Substitutions in a nanobody designed against a Brevundimonas toxin

The target is a toxin from Brevundimonas, with the sequence: MSGYRLSKEASEDLVAIYIQGHDQFGPRQADRYQDELDALFRRLAASPGMARLRLEYDPPIRVFAFKAHVIVYDQEHDGVLIQRVRHGHEDWQGATGDERSEP

The starting nanobody, numbered sequentially along its chain, is: EVQLLESGGGEVQPGGSLRLSCAASGFTINQVAMSWYRQAPGKQREWVSVIRLLDRTEYAESVKGRFTISRDNAKNTLYLQMSSLRAEDTAVYYCAKGNIGTSSVEESYFDYWGQGTLVTVKP

Predicted structure:
């Protein structure tokens, strides 16, 4: 078991990332990047507190930056739920804030 | 609740054909990598074939040209069409679900597995 789940939206985000990577860099790079994201999600599932809980949101969320993308996730009883995987330039939260610039 | 249910196994003569099915629920089959594996009696489980996004397929050398992996997105079902079957193809066949993409066919990249279906090629 991977210890993580994907929301419908996160699954769609990852498919879009794959297609873009495939078109831009070819199938090998697209496959490898997805492997890296999978490995990251498994690490987040093993240590959900890797990113701090951001109470400025309602409900609170965790945000982890990885290369060109930002992972939005929640802790669950036995792992994490990956909510979104957005490009760092996108407005992934629907409102402005400091999350994209988190130190 | 991810579930994978294999079917279509049975006994067949050498040179015969079978089509295995793997009905999937709890996810959309064309948004992830899907694989077939097999385990012969007394042997380690081995990879047979994978289908990835954009219908990119790969096969183990031992089955290349004889087996075809495919999926029916409307039925959310994975298939393995086996032809020119040989005695060494006798095994329990498993379908397995990976994630969106994977550069590897190692078992650790596939986290959900079916119960398996037995294929016996009579000598």
């Amino acid at each position: 078991m991977s210890g993580y789940r994907l929301s419908k939206e996160a699954s769609e985000d990852l498919v879009a990332i794959y297609i873009q990577g495939h078109d831009q860099f070819g199938p090998r790079q697209a496959d490898r990047y997805q492997d890296e994201l999978d490995a990251l999600f498994r690490r987040l599932a093993a240590s959900p507190g890797m990113a701090r809980l951001r109470l400025e949101y309602d409900p609170p969320i965790r945000v982890f930056a990885f290369k060109a993308h930002v992972i939005v996730y929640d802790q669950e009883h036995d792992g994490v739920l990956i909510q979104r995987v957005r490009h760092g330039h996108e407005d992934w939260q629907g409102a402005t804030g400091d999350e994209r610039s988190e130190p | 609740e991810v579930q994978l249910l294999e079917s279509g196994g049975g006994e067949v003569q050498p040179g015969g054909s079978l089509r295995l099915s793997c009905a999937a629920s709890g996810f959309t089959i064309n948004q992830v990598a899907m694989s077939w594996y097999r385990q012969a009696p007394g042997k380690q489980r081995e990879w047979v074939s994978v289908i990835r996004l954009l219908d990119r397929t790969e096969y183990a050398e031992s089955v290349k040209g004889r087996f075809t992996i495919s999926r029916d997105n409307a039925k959310n079902t994975l298939y393995l069409q086996m032809s020119s079957l040989r005695a060494e193809d006798t095994a329990v066949y498993y379908c397995a679900k990976g994630n969106i993409g994977t550069s590897s066919v190692e078992e650790s990249y596939f986290d959900y597995w079916g119960q398996g279906t037995l294929v016996t090629v009579k000598p």

All structures and outcomes are computed rather than measured, with each effect drawn from a comparison of predicted interfaces.

The mutant I100Y+D111H has far weaker predicted binding than the starting design, which remains the reference. In the nanobody's CDR3, Ile100 lies against target Leu14, Val15, Tyr18 and Gln34, while Asp111 touches target Met1 and forms a salt bridge with Arg42. The mutant cannot be placed reliably. Tyrosine may fit the helical surface poorly, and histidine removes a complementary charge, but the two effects are not separated.

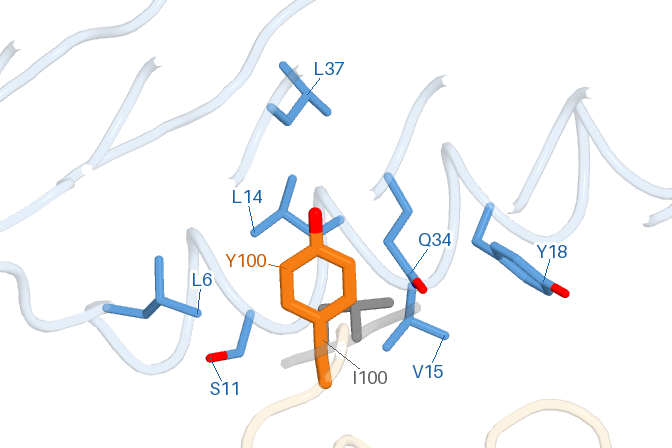
I100Y near target Leu14, Val15, Tyr18 and Gln34, with the old side chain in gray, the new one in orange and target residues in blue. In every panel, a dashed line is a polar contact in that particular model; a bond that most other predictions lack is treated as absent in the text.

With L53Y+S103D, predicted binding is weaker. Binder Leu53, in CDR2, rests on target Val15 and Tyr18, and binder Ser103 touches target Asp31 and hydrogen bonds to Asp35. The mutant's pose is uncertain, although an aspartate would plausibly be repelled by these two carboxylates.

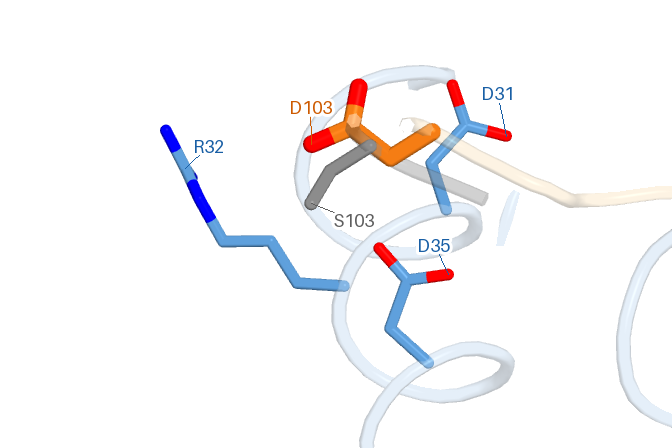
S103D beside target Asp31, Arg32 and Asp35.

G101F+T102V+S103R strengthens predicted binding and becomes the reference. Whereas Gly101 only grazes the target, Phe101 reaches its Tyr4, Leu14, Gln34, Leu37, Asp38 and Phe41. Binder Arg103 forms salt bridges with target Asp31 and Asp35, and Val102 gives up the threonine's hydrogen bond to Asp35. The pose shifts, separating binder Arg56 from target Pro27 and binder Ile100 from target Gln34. Filling a largely hydrophobic pocket and pairing the charges probably outweigh these losses.

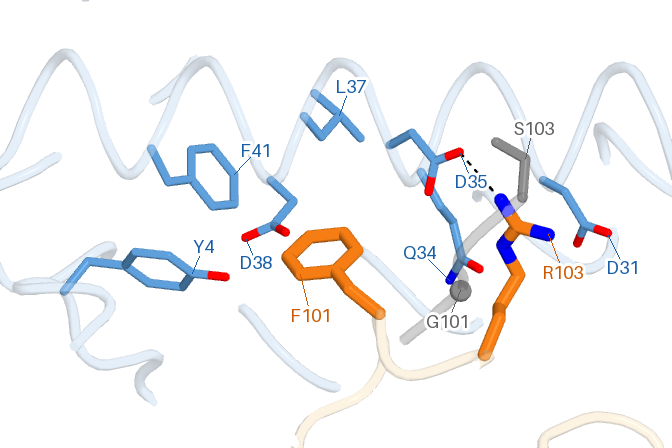
G101F and S103R with target Tyr4, Asp31, Asp35, Leu37 and Phe41.

For N99H+F101G, predicted binding is much weaker, and no dependable pose emerges. The substitutions replace Asn99, which hydrogen bonds to target Tyr4, and remove the ring that fills the pocket. Glycine presumably leaves that space empty, though histidine may share the blame.

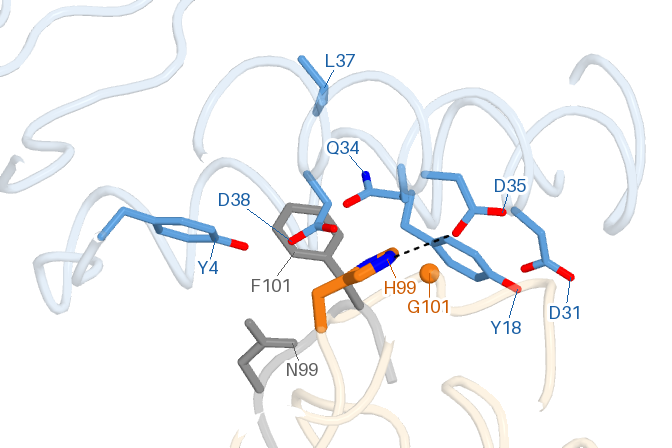
F101G and N99H with target Tyr4, Gln34, Leu37 and Asp38.

A33N+R103T weakens predicted binding. Binder position 33, in CDR1, makes no persistent target contact with either side chain. Thr103 also makes none, so the salt bridges to target Asp31 and Asp35 disappear. Their loss is the likelier cause, and a new backbone hydrogen bond from binder Ile100 to target Gln34 does not make up the difference.

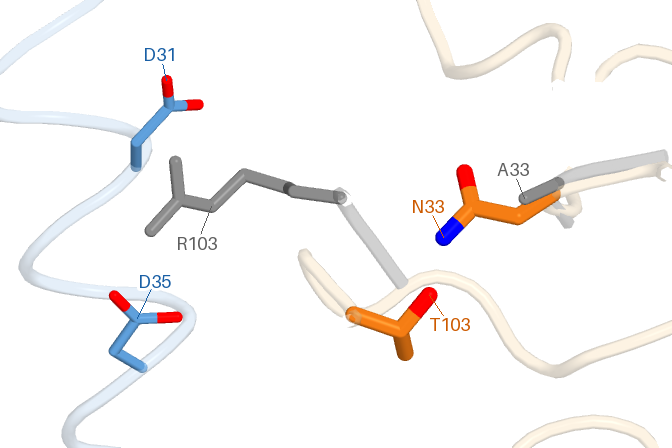
R103T and A33N, shown with target Asp31 and Asp35.

Predicted binding is far weaker for L53P+L54H+N99F. In the reference, binder Leu53 and Leu54 together cover target Val15, Tyr18, Ile19 and His22 along one helix. The mutant has no well-defined placement. Proline could distort CDR2, histidine makes that patch more polar, and phenylalanine cannot reproduce the asparagine's hydrogen bond to target Tyr4.

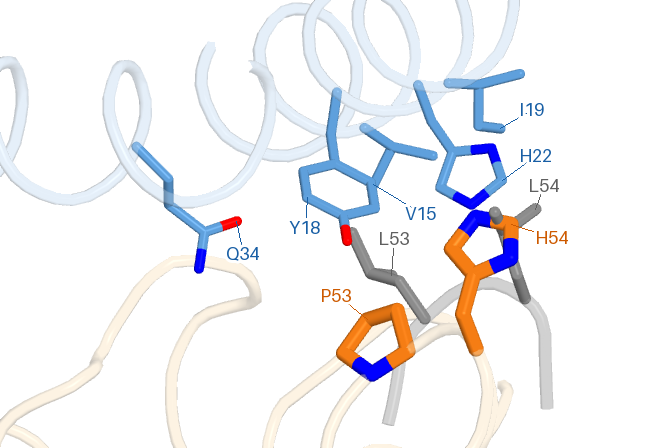
L54H and L53P beside target Val15, Tyr18, Ile19 and His22.

Q31Y+L54F gives weaker predicted binding. Binder Tyr31 touches target Val15 just as glutamine does, while Phe54 keeps target Tyr18 but loses Ile19 and His22. The salt bridge from binder Arg103 to target Asp31 also goes. Neither ring finds a new partner, and leucine may follow the helix surface better.

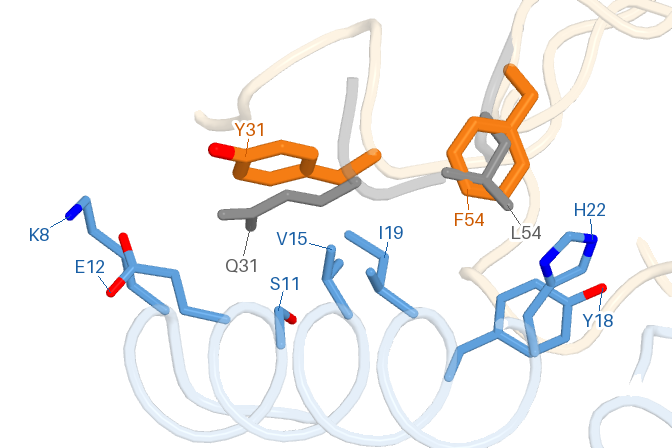
L54F and Q31Y along target Val15, Tyr18, Ile19 and His22.

With L53F+F101H, predicted binding falls sharply, and the complex cannot be modelled with confidence. Histidine puts a polar ring where phenylalanine meets target Leu14, Leu37 and Phe41, which could make burial costly. Binder Phe53 may also be too bulky for the leucine's place against target Val15 and Tyr18.

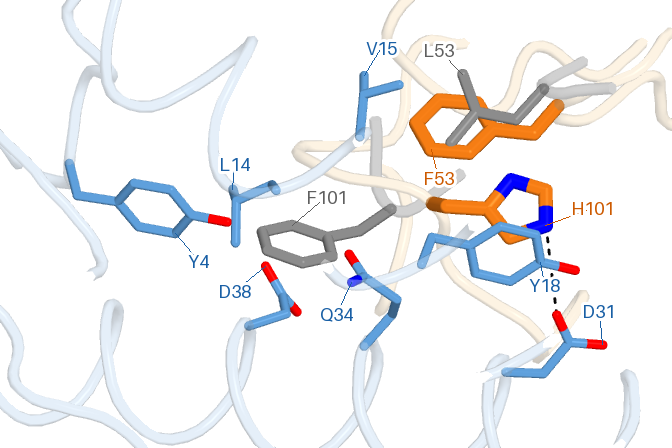
F101H and L53F with target Tyr4, Leu14, Val15 and Tyr18.

I100L+F101Y is predicted to bind far more weakly. Both substitutions are conservative, yet the pose becomes unreliable. Leucine changes the branching of the side chain next to target Leu14 and Val15, and tyrosine adds a hydroxyl that the pocket may struggle to accommodate.

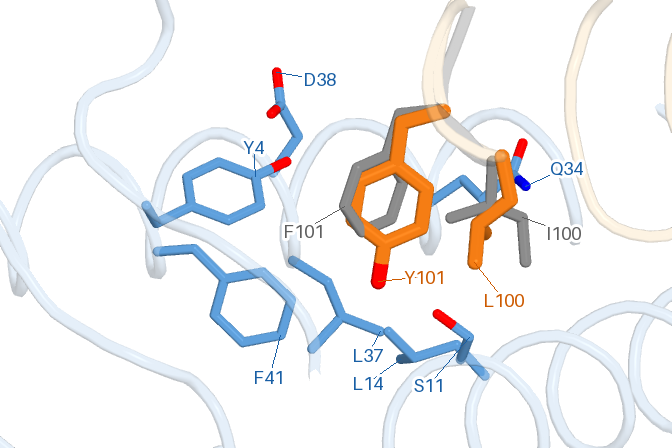
F101Y and I100L with target Tyr4, Leu14, Leu37 and Phe41.

Q31L+N99I+R103H greatly weakens predicted binding, leaving no trustworthy pose. Isoleucine lacks the amide with which binder Asn99 can bond to target Tyr4. Histidine, shorter than arginine and mostly neutral, is probably a poor partner for target Asp31 and Asp35. The effect of binder Leu31, replacing a contact with target Val15, is unknown.

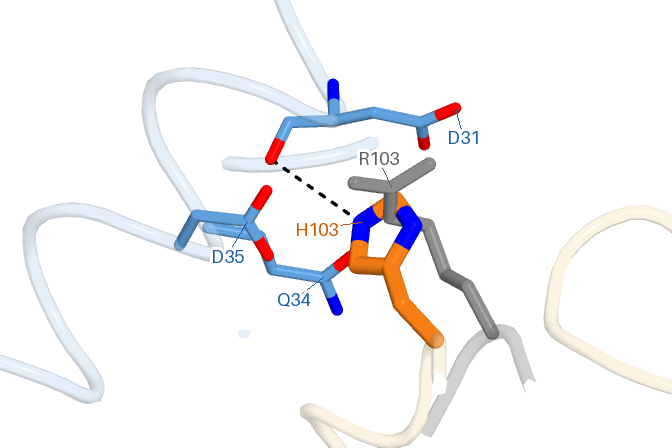
R103H beside target Asp31, Gln34 and Asp35.

For F101L+V102T, predicted binding is stronger, and both substitutions pass into the reference. Leu101 keeps the phenylalanine's contacts except target Tyr4, and the restored Thr102 has no lasting partner. Elsewhere, binder Asn99 gains target Leu6, while target Gln34 gains contact with binder Arg103 and a hydrogen bond to the backbone of Ile100. The smaller leucine may let the loop settle more closely, though an indirect contribution from threonine is possible.

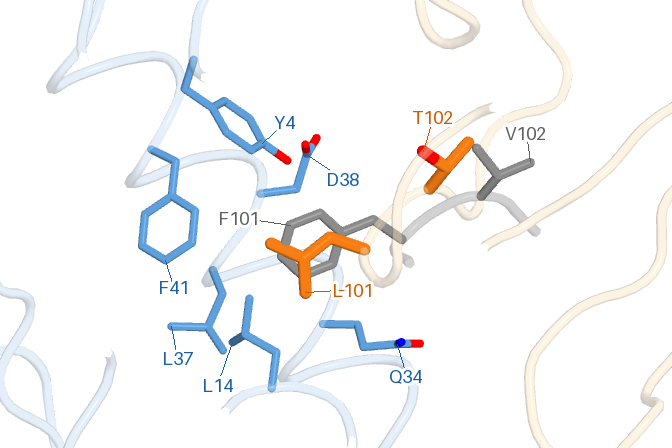
F101L and V102T with target Leu14, Gln34, Leu37 and Phe41.

N99F+L101N+R103N makes predicted binding much weaker. Phe99 touches target Ser2 and Tyr4 without the hydrogen bond, Asn101 bonds to target Gln34 but abandons the hydrophobic residues, and Asn103 only brushes the target's acidic pair. In the shifted pose, binder Ile100 loses target Val15 and Gln34. New bonds from binder Arg52 to target Asp31 and binder Tyr109 to target Asp38 apparently cannot compensate.

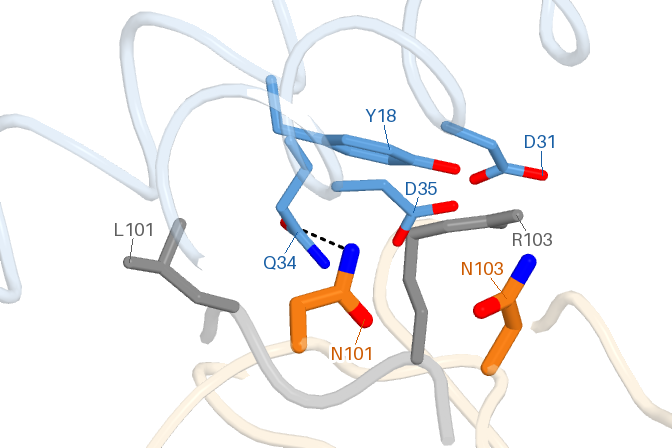
L101N and R103N near target Asp31, Gln34 and Asp35, with the old binder laid onto the new pose.

Predicted binding is weaker with L54Q+I100W+Y109Q. Gln54 adds target Ile19 and a hydrogen bond to Asp23, and Trp100 spreads to target Leu6, Asp38 and Phe41 while bonding to Tyr4. However, binder Asn99 loses target Tyr4 and Leu6, binder Leu53 loses Val15, and Gln109 drops the tyrosine's contact with target Arg42. Tryptophan may gain its contacts by displacing its neighbours.

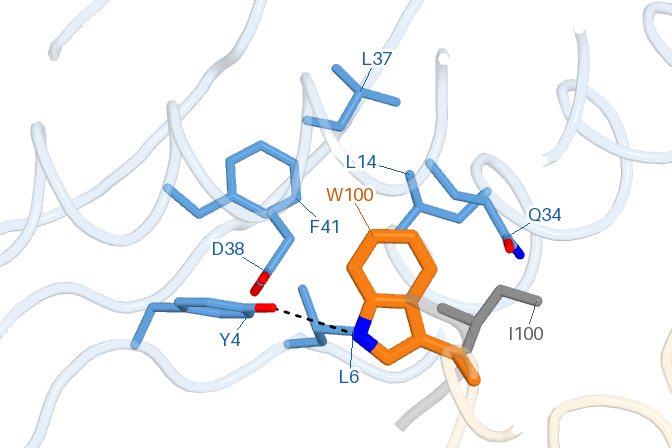
I100W among target Tyr4, Leu6, Leu14, Asp38 and Phe41.

I100P+E106D gives stronger predicted binding and is the new reference. Pro100 trades target Leu14 for Leu6 and Ser11, retaining Val15 and the backbone hydrogen bond to Gln34. Binder Leu54 also regains target Ile19. Neither residue at binder position 106 contacts the target steadily, so proline is the likelier contributor, perhaps by stiffening the loop, but it is not tested alone.

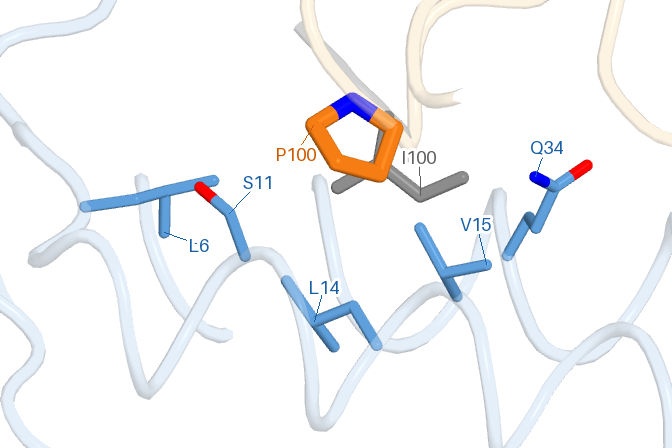
I100P with target Leu6, Ser11, Leu14, Val15 and Gln34.

With L101Y+R103H, predicted binding is far weaker and the placement is uncertain. The mutant alters both the leucine in the target's pocket and the arginine paired with target Asp31 and Asp35. A bulky polar ring and a lost charge are plausible causes, consistent with the earlier mutants carrying either residue.

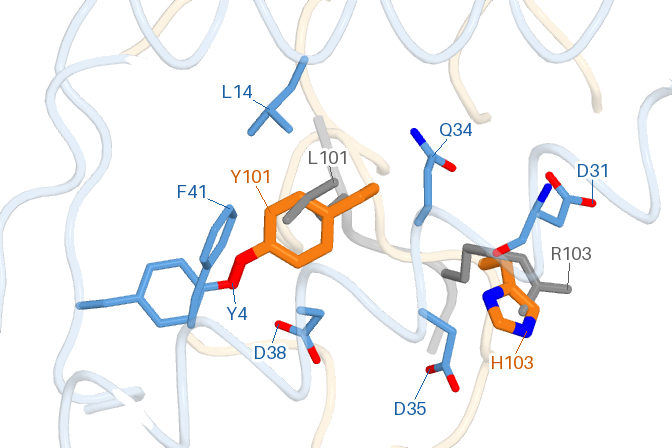
L101Y and R103H with target Leu14, Asp31, Asp35 and Phe41.

P100I+L101F, which restores two earlier residues, greatly weakens predicted binding. Ile100 returns to target Leu14 at the expense of Leu6 and Ser11, and Phe101 again reaches target Tyr4. Meanwhile, binder Asn99 loses target Leu6, and binder Arg103 loses target Gln34 and its salt bridge to Asp31. Proline and leucine together thus seem to position the surrounding loop better.

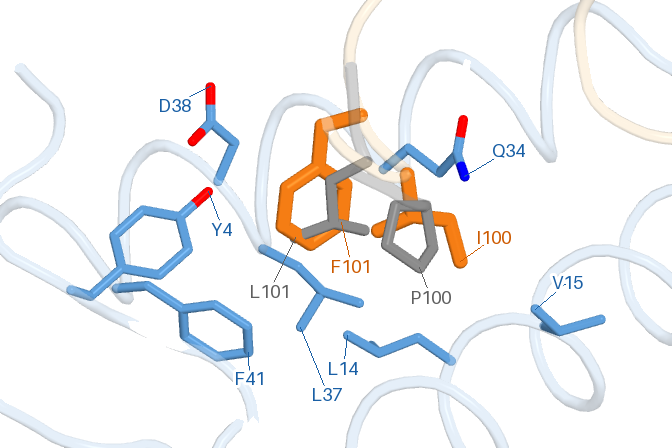
L101F and P100I with target Tyr4, Leu14, Val15 and Phe41.

L53V+S108M has weaker predicted binding. Val53 still touches target Val15 and Tyr18, and Met108 rests against target Met1, which serine scarcely reaches. These contacts do not explain the decline.

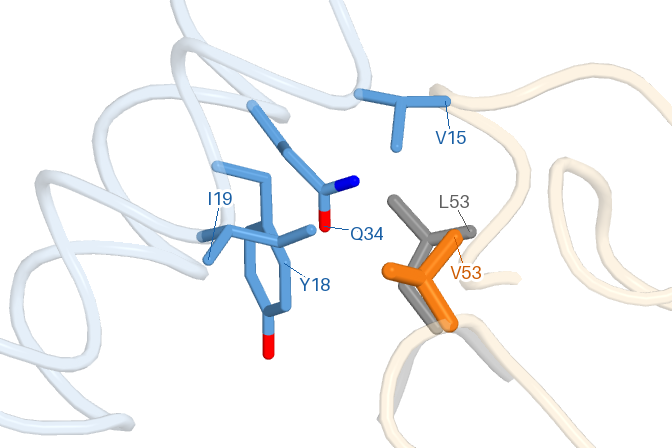
L53V beside target Val15, Tyr18 and Ile19.

For L101Y+Y109T, predicted binding is much weaker. Tyr101 hydrogen bonds to the backbone of target Leu14 and meets Tyr18, leaving Asp38 and Phe41. Binder Pro100 loses its bond to target Gln34, binder Arg103 no longer lies closely against Gln34 and Asp35, and Thr109 hardly reaches target Arg42. Accommodating the hydroxyl may pull the loop out of position.

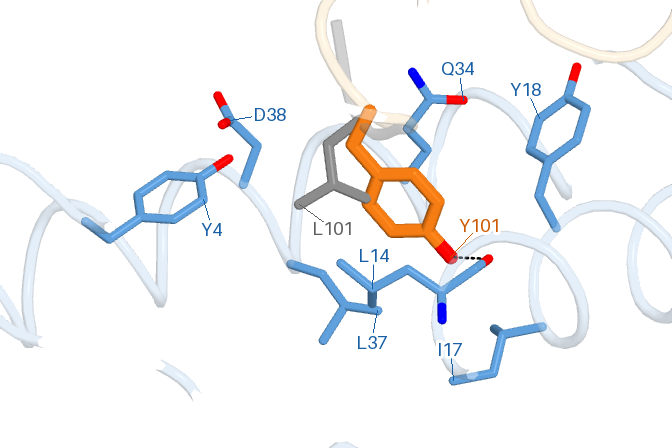
L101Y among target Leu14, Tyr18, Gln34 and Leu37.

L53F+L101E makes predicted binding far weaker and yields no reliable pose. Glutamate would bury a charge among target Leu14, Leu37 and Phe41, close to the like charge of Asp38, which is probably unfavorable. Binder Phe53 may add crowding at target Val15 and Tyr18.

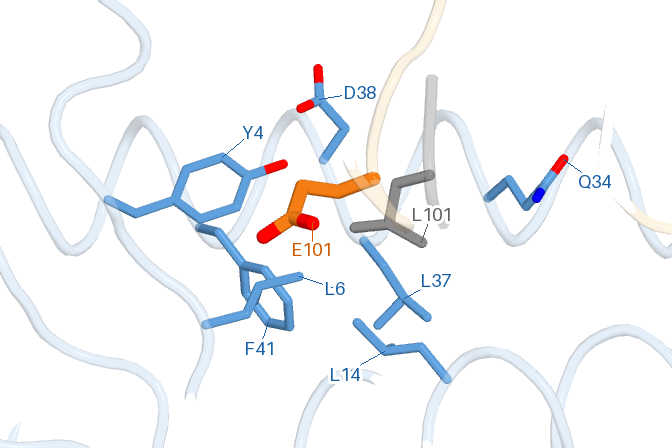
L101E near target Leu14, Leu37, Asp38 and Phe41, with the mutant laid onto the earlier design's pose.

The best design is the reference established by I100P+E106D, which differs from the start by I100P+G101L+S103R+E106D. Its predicted binding is far stronger than that of the starting nanobody, and its interface is modelled with confidence.

Its sequence is: EVQLLESGGGEVQPGGSLRLSCAASGFTINQVAMSWYRQAPGKQREWVSVIRLLDRTEYAESVKGRFTISRDNAKNTLYLQMSSLRAEDTAVYYCAKGNPLTRSVDESYFDYWGQGTLVTVKP

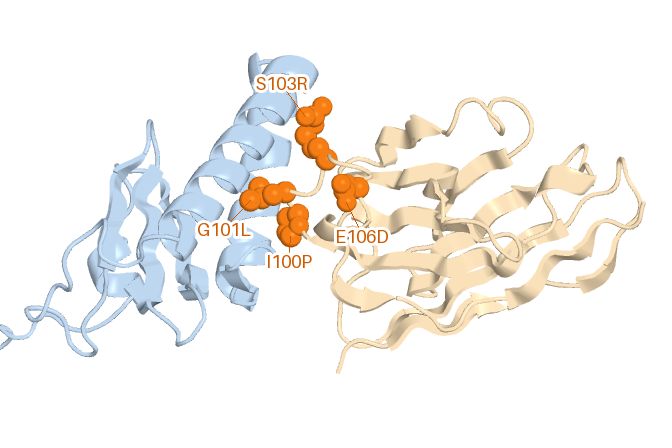
The whole final complex, with the target in pale blue, the binder in pale orange and side chains that differ from the start as orange spheres.

Against this target, the predictions favor an interface centred on CDR3, although every preference is inferred from substitutions made in combination. Binder position 101 is best served by a medium-sized hydrophobic side chain facing target Leu14, Leu37 and Phe41, with leucine preferred to phenylalanine. Position 103 favors arginine, whose length and positive charge suit target Asp31 and Asp35. Alongside these, binder Pro100 fits against target Leu6, Ser11 and Val15, Asn99 hydrogen bonds to target Tyr4, and Tyr109 rests on target Arg42. In CDR2, Leu53 and Leu54 cover the target helix from Val15 to His22, while Arg56 bonds to target Tyr18 and Asp31.

The predictions disfavor mutants with glycine or a polar or charged side chain at binder position 101, tyrosine included, and those with acidic or shorter neutral residues at 103. They also disfavor aromatic rings at 53, 54 or 100, and replacement of Asn99. Extra contacts at one position appear to be of little value when they cost neighbouring residues their own.